# Editing an antibody Fv against a Flavobacteriaceae fibronectin type-III domain-containing protein

The target is a fibronectin type-III domain-containing protein from Flavobacteriaceae.

Target sequence: MKRWILCLSLLCFSCDDITEVEDISEETLVVLAPVNDAVVITNNLTFTWEGVEAAETYHLQIATPNFASAVQIVKDTTLNTTSFATTLNNNSYQWRVRAEKSGYHTTYTTQNFRVEE

Starting heavy (HC) and light (LC) variable domains, each numbered sequentially: VH: DVQLQESGPSLVKPSQTLSLTCSVTGDSVARNYWSWIRKFPGNRLEYMGYVNDEGQTFYNPSLKSRISITRDTSKNQYYLDLNSVTTEDTATYYCANLNLGYWGQGTLVTVSA VL: DIVLTQSPATLSVTPGNSVSLSCRASQSIDGNLHWYQQKSHESPRLLIKYASILNSGIPSRFRGRGRGTRFRLSINSVETEDFGMYFCQQSYDGPLTFGGGTKLEIK

All structures and binding outcomes here are predictions, and none has been measured.

## LC G94→I

Annotation for LC G94→I: predicted to be strongly affinity-enhancing. This CDR-L3 glycine offers only a backbone hydrogen bond to target D76. Isoleucine trades that for packing against target I73, K75 and D76, probably filling space that glycine leaves empty. HC Y33 also gains hydrogen bonds to target Q61 and D76. This variant becomes the parent sequence.

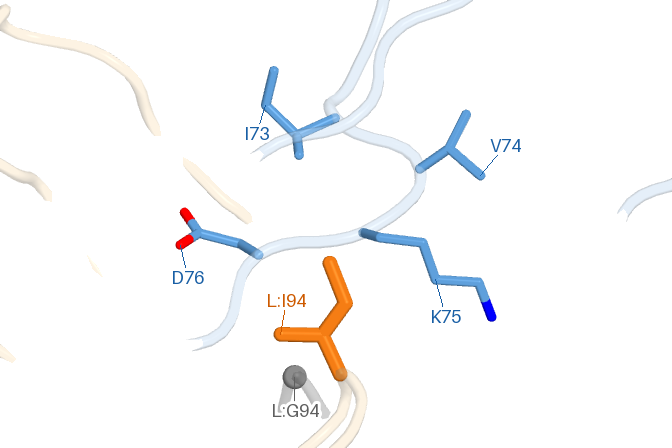
LC G94→I beside target I73, V74, K75 and D76, with the old residue gray, the new one orange and the target blue. Each close-up shows one of several predicted models, with close polar atoms joined by dashes; a bond that most other predictions lack is treated as absent in the text.

## HC N99→Y

If HC N99→Y were made, predicted binding would be essentially untouched. The CDR-H3 asparagine only grazes target T78, while tyrosine rests against it. The added contact apparently contributes little, and the edit is not kept.

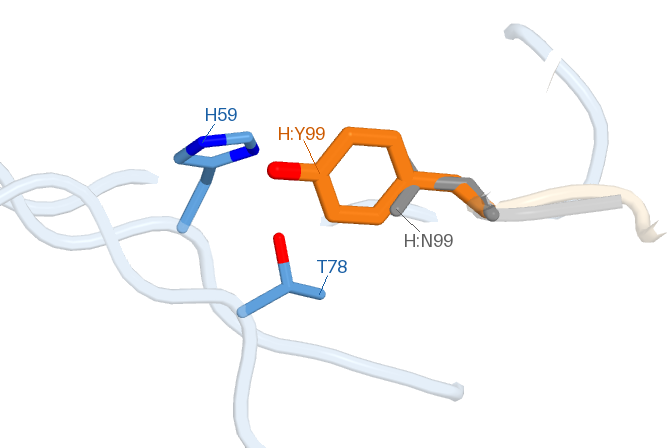
HC N99→Y with target H59 and T78.

## HC Q56→Y

Where HC Q56→Y is made, predicted affinity slips. In CDR-H2, glutamine hydrogen-bonds to target Q61 and packs against target I73. Tyrosine keeps the I73 contact but bonds to the backbone of target F67 instead, which seems a poor substitute. The parent sequence stays.

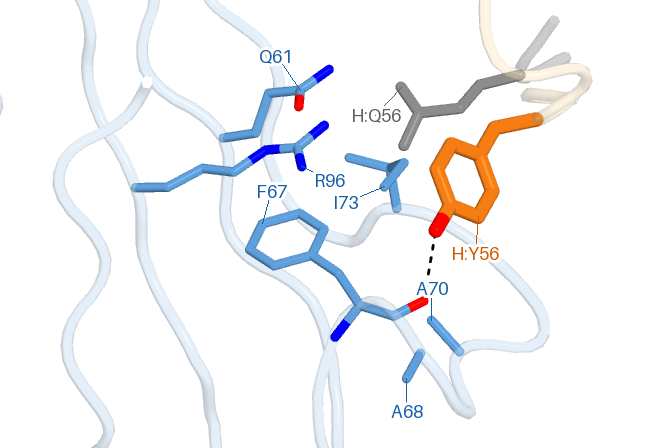
HC Q56→Y with target Q61, F67, I73 and R96.

## HC N32→D, LC S91→D and LC D93→N

Annotation for HC N32→D, LC S91→D and LC D93→N together: predicted to be affinity-enhancing. HC 32, in CDR-H1, has no stable target contact before or after. In CDR-L3, LC 91 keeps its backbone hydrogen bond to target T77, and LC 93 exchanges a salt bridge with target K75 for a hydrogen bond. These contacts don't explain the gain, and no single edit can take the credit. All three enter the parent sequence.

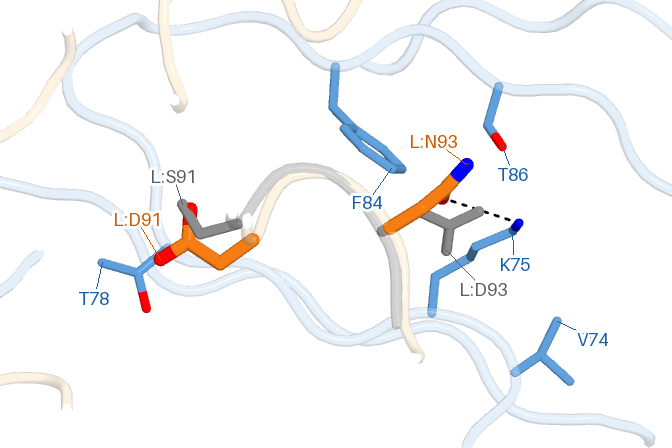
LC S91→D and LC D93→N with target V74, K75, T78, F84 and T86.

## HC Y33→A

If HC Y33→A were made, binding would be expected to weaken. This CDR-H1 tyrosine hydrogen-bonds to target H59, Q61 and D76 and packs against H59 and D76. Alanine, lacking the ring and hydroxyl, holds none of these contacts, and HC Q56 loses its bond to target Q61 as well. Tyrosine stays.

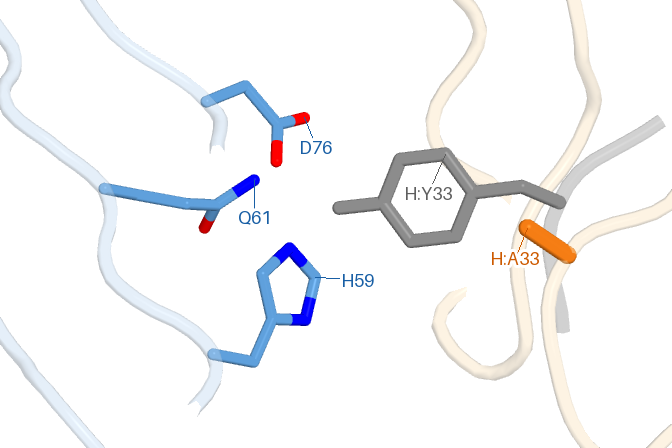
HC Y33→A with target H59, Q61 and D76.

## HC Q56→M

Where HC Q56→M is made, modelled affinity falls. Methionine still packs against target I73 but has no amide to pair with target Q61. The binder shifts, and HC Y33 loses its bonds to target H59 and D76. Similar length evidently isn't enough, so glutamine remains.

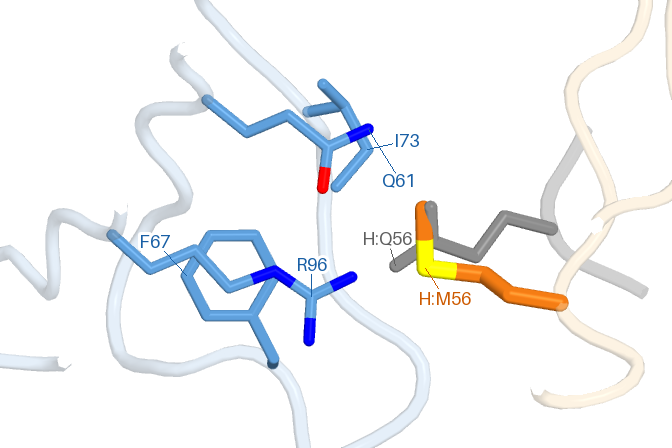
HC Q56→M with target Q61, F67, I73 and R96.

## HC Y33→V

Annotation for HC Y33→V: predicted to be strongly affinity-reducing. The binder repositions, with valine merely brushing target I73, and the bond from HC Q56 to target Q61 disappears again. As with alanine, a short nonpolar side chain seems unable to serve the polar patch around target H59, Q61 and D76. The edit is dropped.

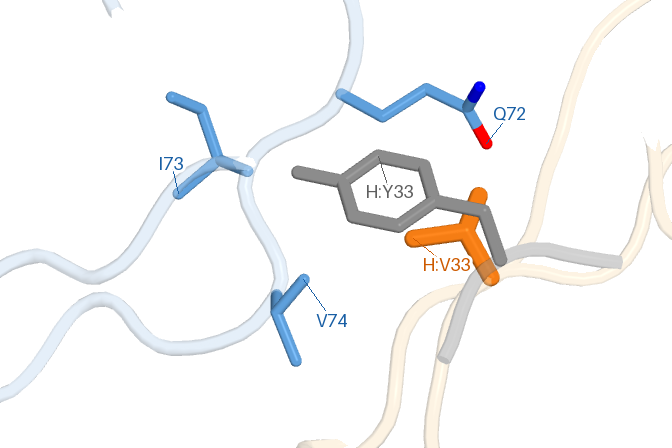
HC Y33→V with target Q72, I73 and V74, the old binder superimposed on the new pose.

## HC Y33→L, LC Y50→K and LC I94→M

If HC Y33→L, LC Y50→K and LC I94→M were made together, predicted binding would be badly compromised. No reliable placement emerges, so the new contacts are unknown. The edits remove the hydrogen bonding of HC Y33, the CDR-L2 ring lying against target T57, T78, L79 and N80, and the branched side chain against target V74, K75 and D76. Their effects can't be separated, and none is kept.

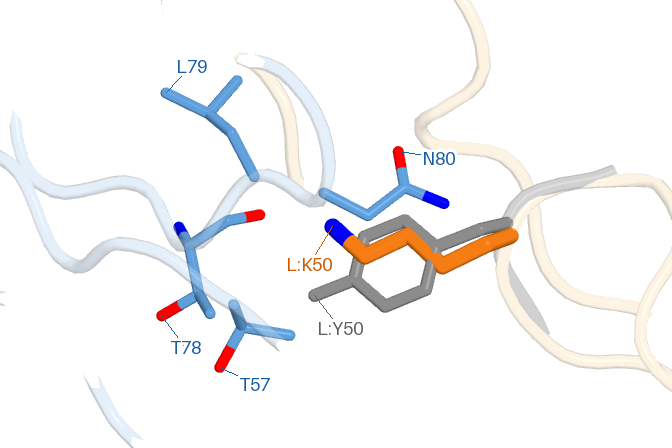
LC Y50→K with target T57, T78, L79 and N80, the variant superimposed on the earlier design's pose.

## LC Y50→L

Where LC Y50→L is made, computed affinity drops sharply. Tyrosine spans target T57, T78, L79 and N80 and hydrogen-bonds to the T78 backbone. Leucine keeps only the N80 contact, and HC Y33 loses its grip on target H59 and D76. This surface probably needs a broad ring with a polar tip. The parent sequence is unchanged.

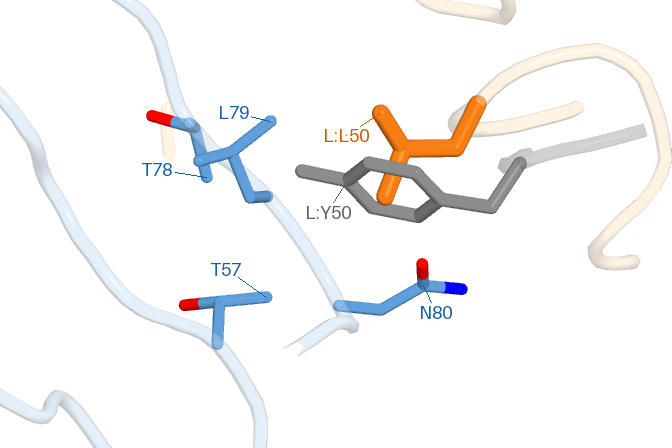
LC Y50→L with target T57, T78, L79 and N80.

## LC N93→E

Annotation for LC N93→E: predicted to be affinity-enhancing. Asparagine hydrogen-bonds to target K75, whereas glutamate forms a salt bridge with it and also hydrogen-bonds to target T86. The starting aspartate paired with K75 too, but without the T86 bond, so glutamate's benefit may come from reach as well as charge. This becomes the parent sequence.

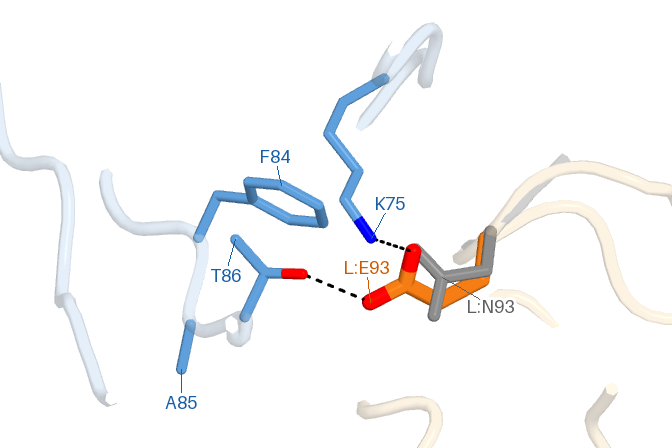
LC N93→E with target K75, F84, A85 and T86.

## LC D91→E

If LC D91→E were made, predicted binding would suffer greatly. The backbone hydrogen bond to target T77 survives. Elsewhere, HC Y33 stops packing against target D76 and LC I94 picks up target I73. These small changes don't account for so large a loss, though the longer side chain may fit poorly. Aspartate stays.

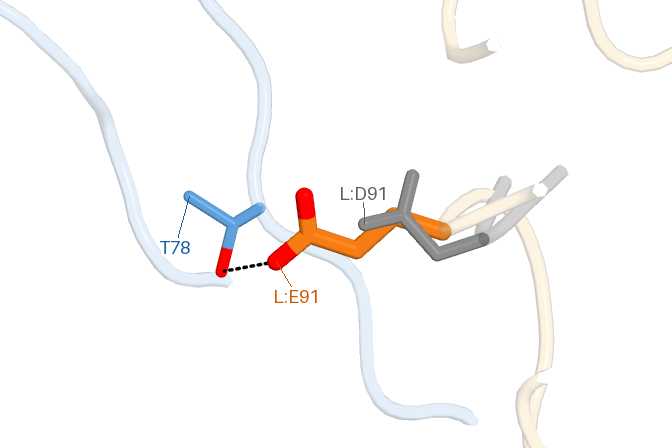
LC D91→E with target T78.

## LC Y92→V

Where LC Y92→V is made, predicted affinity falls steeply. This CDR-L3 tyrosine packs against target L79 and F84, bonds to the backbone of target A85, and uses its own backbone to bond to target T77. Valine retains only the F84 contact and makes a backbone bond to target D76. The pose moves, taking HC Y33 away from target Q61 and D76. Valine is probably too small for this hydrophobic patch and is not kept.

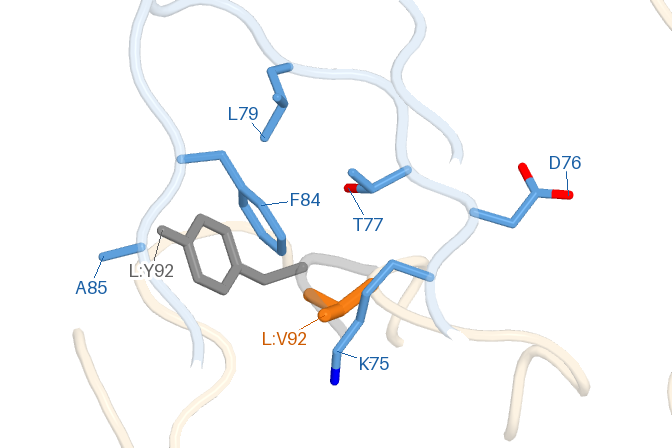
LC Y92→V with target K75, D76, T77, L79, F84 and A85.

## LC N32→Y

Annotation for LC N32→Y: predicted to be strongly affinity-reducing. The CDR-L1 asparagine hydrogen-bonds to the backbone of target T78. With tyrosine, the complex can't be modelled reliably. A bulky ring may not fit so close to the target strand, but there are no contacts to confirm that. Asparagine remains.

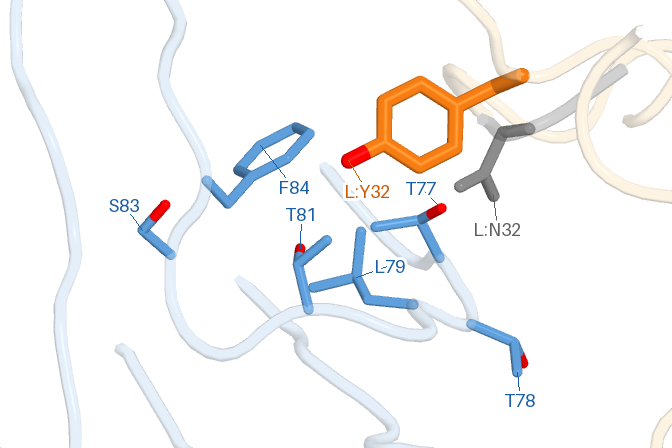
LC N32→Y with target T77, T78, L79, T81, S83 and F84.

## HC Y50→N, LC D30→E and LC I94→V

If HC Y50→N, LC D30→E and LC I94→V were made together, binding would be expected to weaken greatly. In CDR-H2, HC 50 goes from packing and hydrogen bonding with target D76 to scarcely reaching it. In CDR-L1, LC 30 loses its hydrogen bond to target T81. Valine at LC 94 only skims target V74 and D76, where isoleucine packs. Any of these losses could contribute, and the parent sequence stands.

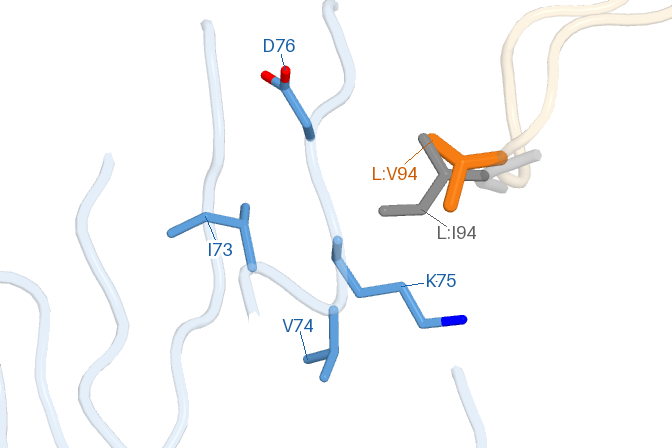
LC I94→V with target I73, V74, K75 and D76.

## HC Q56→L

Where HC Q56→L is made, modelled affinity declines sharply. Leucine packs against target I73 but cannot hydrogen-bond to target Q61, and the backbone bond from HC Y59 to target Q72 is lost. Tyrosine, methionine and leucine all keep I73 and give up Q61, suggesting that the Q61 bond is what makes glutamine valuable. The edit is dropped.

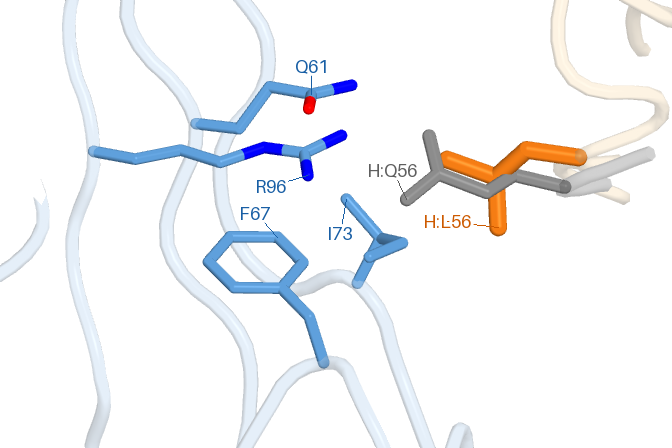
HC Q56→L with target Q61, F67, I73 and R96.

## LC Y92→G

Annotation for LC Y92→G: predicted to be strongly affinity-reducing. Glycine loses target L79, F84 and A85 and hardly reaches target T77. HC Y33 also lets go of target H59 and D76. Together with the valine result, this suggests that the ring helps seat the whole Fv. Tyrosine stays.

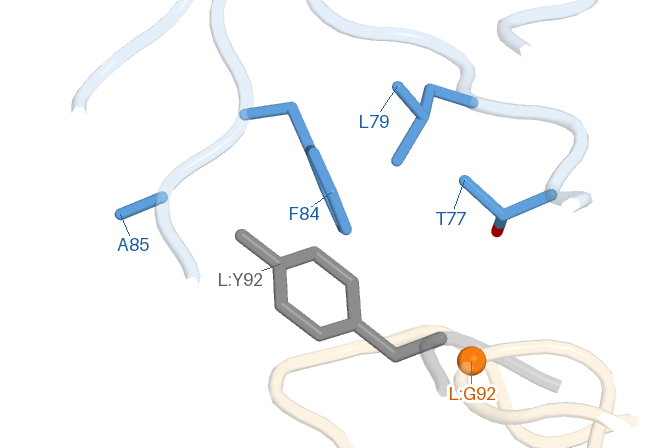
LC Y92→G with target T77, L79, F84 and A85.

## The resulting design

The best design overall carries HC N32→D, LC S91→D, LC D93→E (by way of asparagine) and LC G94→I. It is predicted to bind far better than the start, with a confidently modelled interface.

Final sequence: VH: DVQLQESGPSLVKPSQTLSLTCSVTGDSVARDYWSWIRKFPGNRLEYMGYVNDEGQTFYNPSLKSRISITRDTSKNQYYLDLNSVTTEDTATYYCANLNLGYWGQGTLVTVSA VL: DIVLTQSPATLSVTPGNSVSLSCRASQSIDGNLHWYQQKSHESPRLLIKYASILNSGIPSRFRGRGRGTRFRLSINSVETEDFGMYFCQQDYEIPLTFGGGTKLEIK

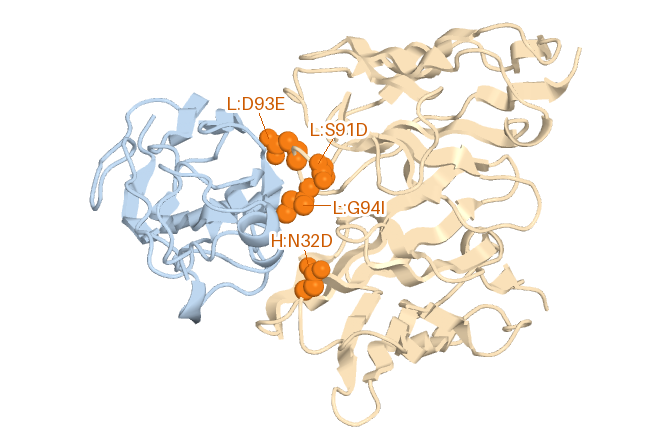
The final complex, with the target pale blue, the binder pale orange and side chains that differ from the start as orange spheres.

## What this target wants

The predictions favor a binder that grips the target strand from V74 to L79 and its neighbors. They favor tyrosine at HC 33 for target H59, Q61 and D76, at LC 50 for target T57 and T78 through N80, and at LC 92 for target L79, F84 and A85. HC Y50 and LC D30 also contact the target, but are changed only in combination.

They also favor isoleucine's nonpolar bulk at LC 94, glutamate at LC 93 for target K75 and T86, and glutamine at HC 56 for target Q61. The changes to avoid, on these predictions, are shrinking the tyrosines at HC 33, LC 50 and LC 92, replacing HC Q56 with a hydrophobic or aromatic residue, lengthening LC D91, and putting a bulky ring in place of LC N32.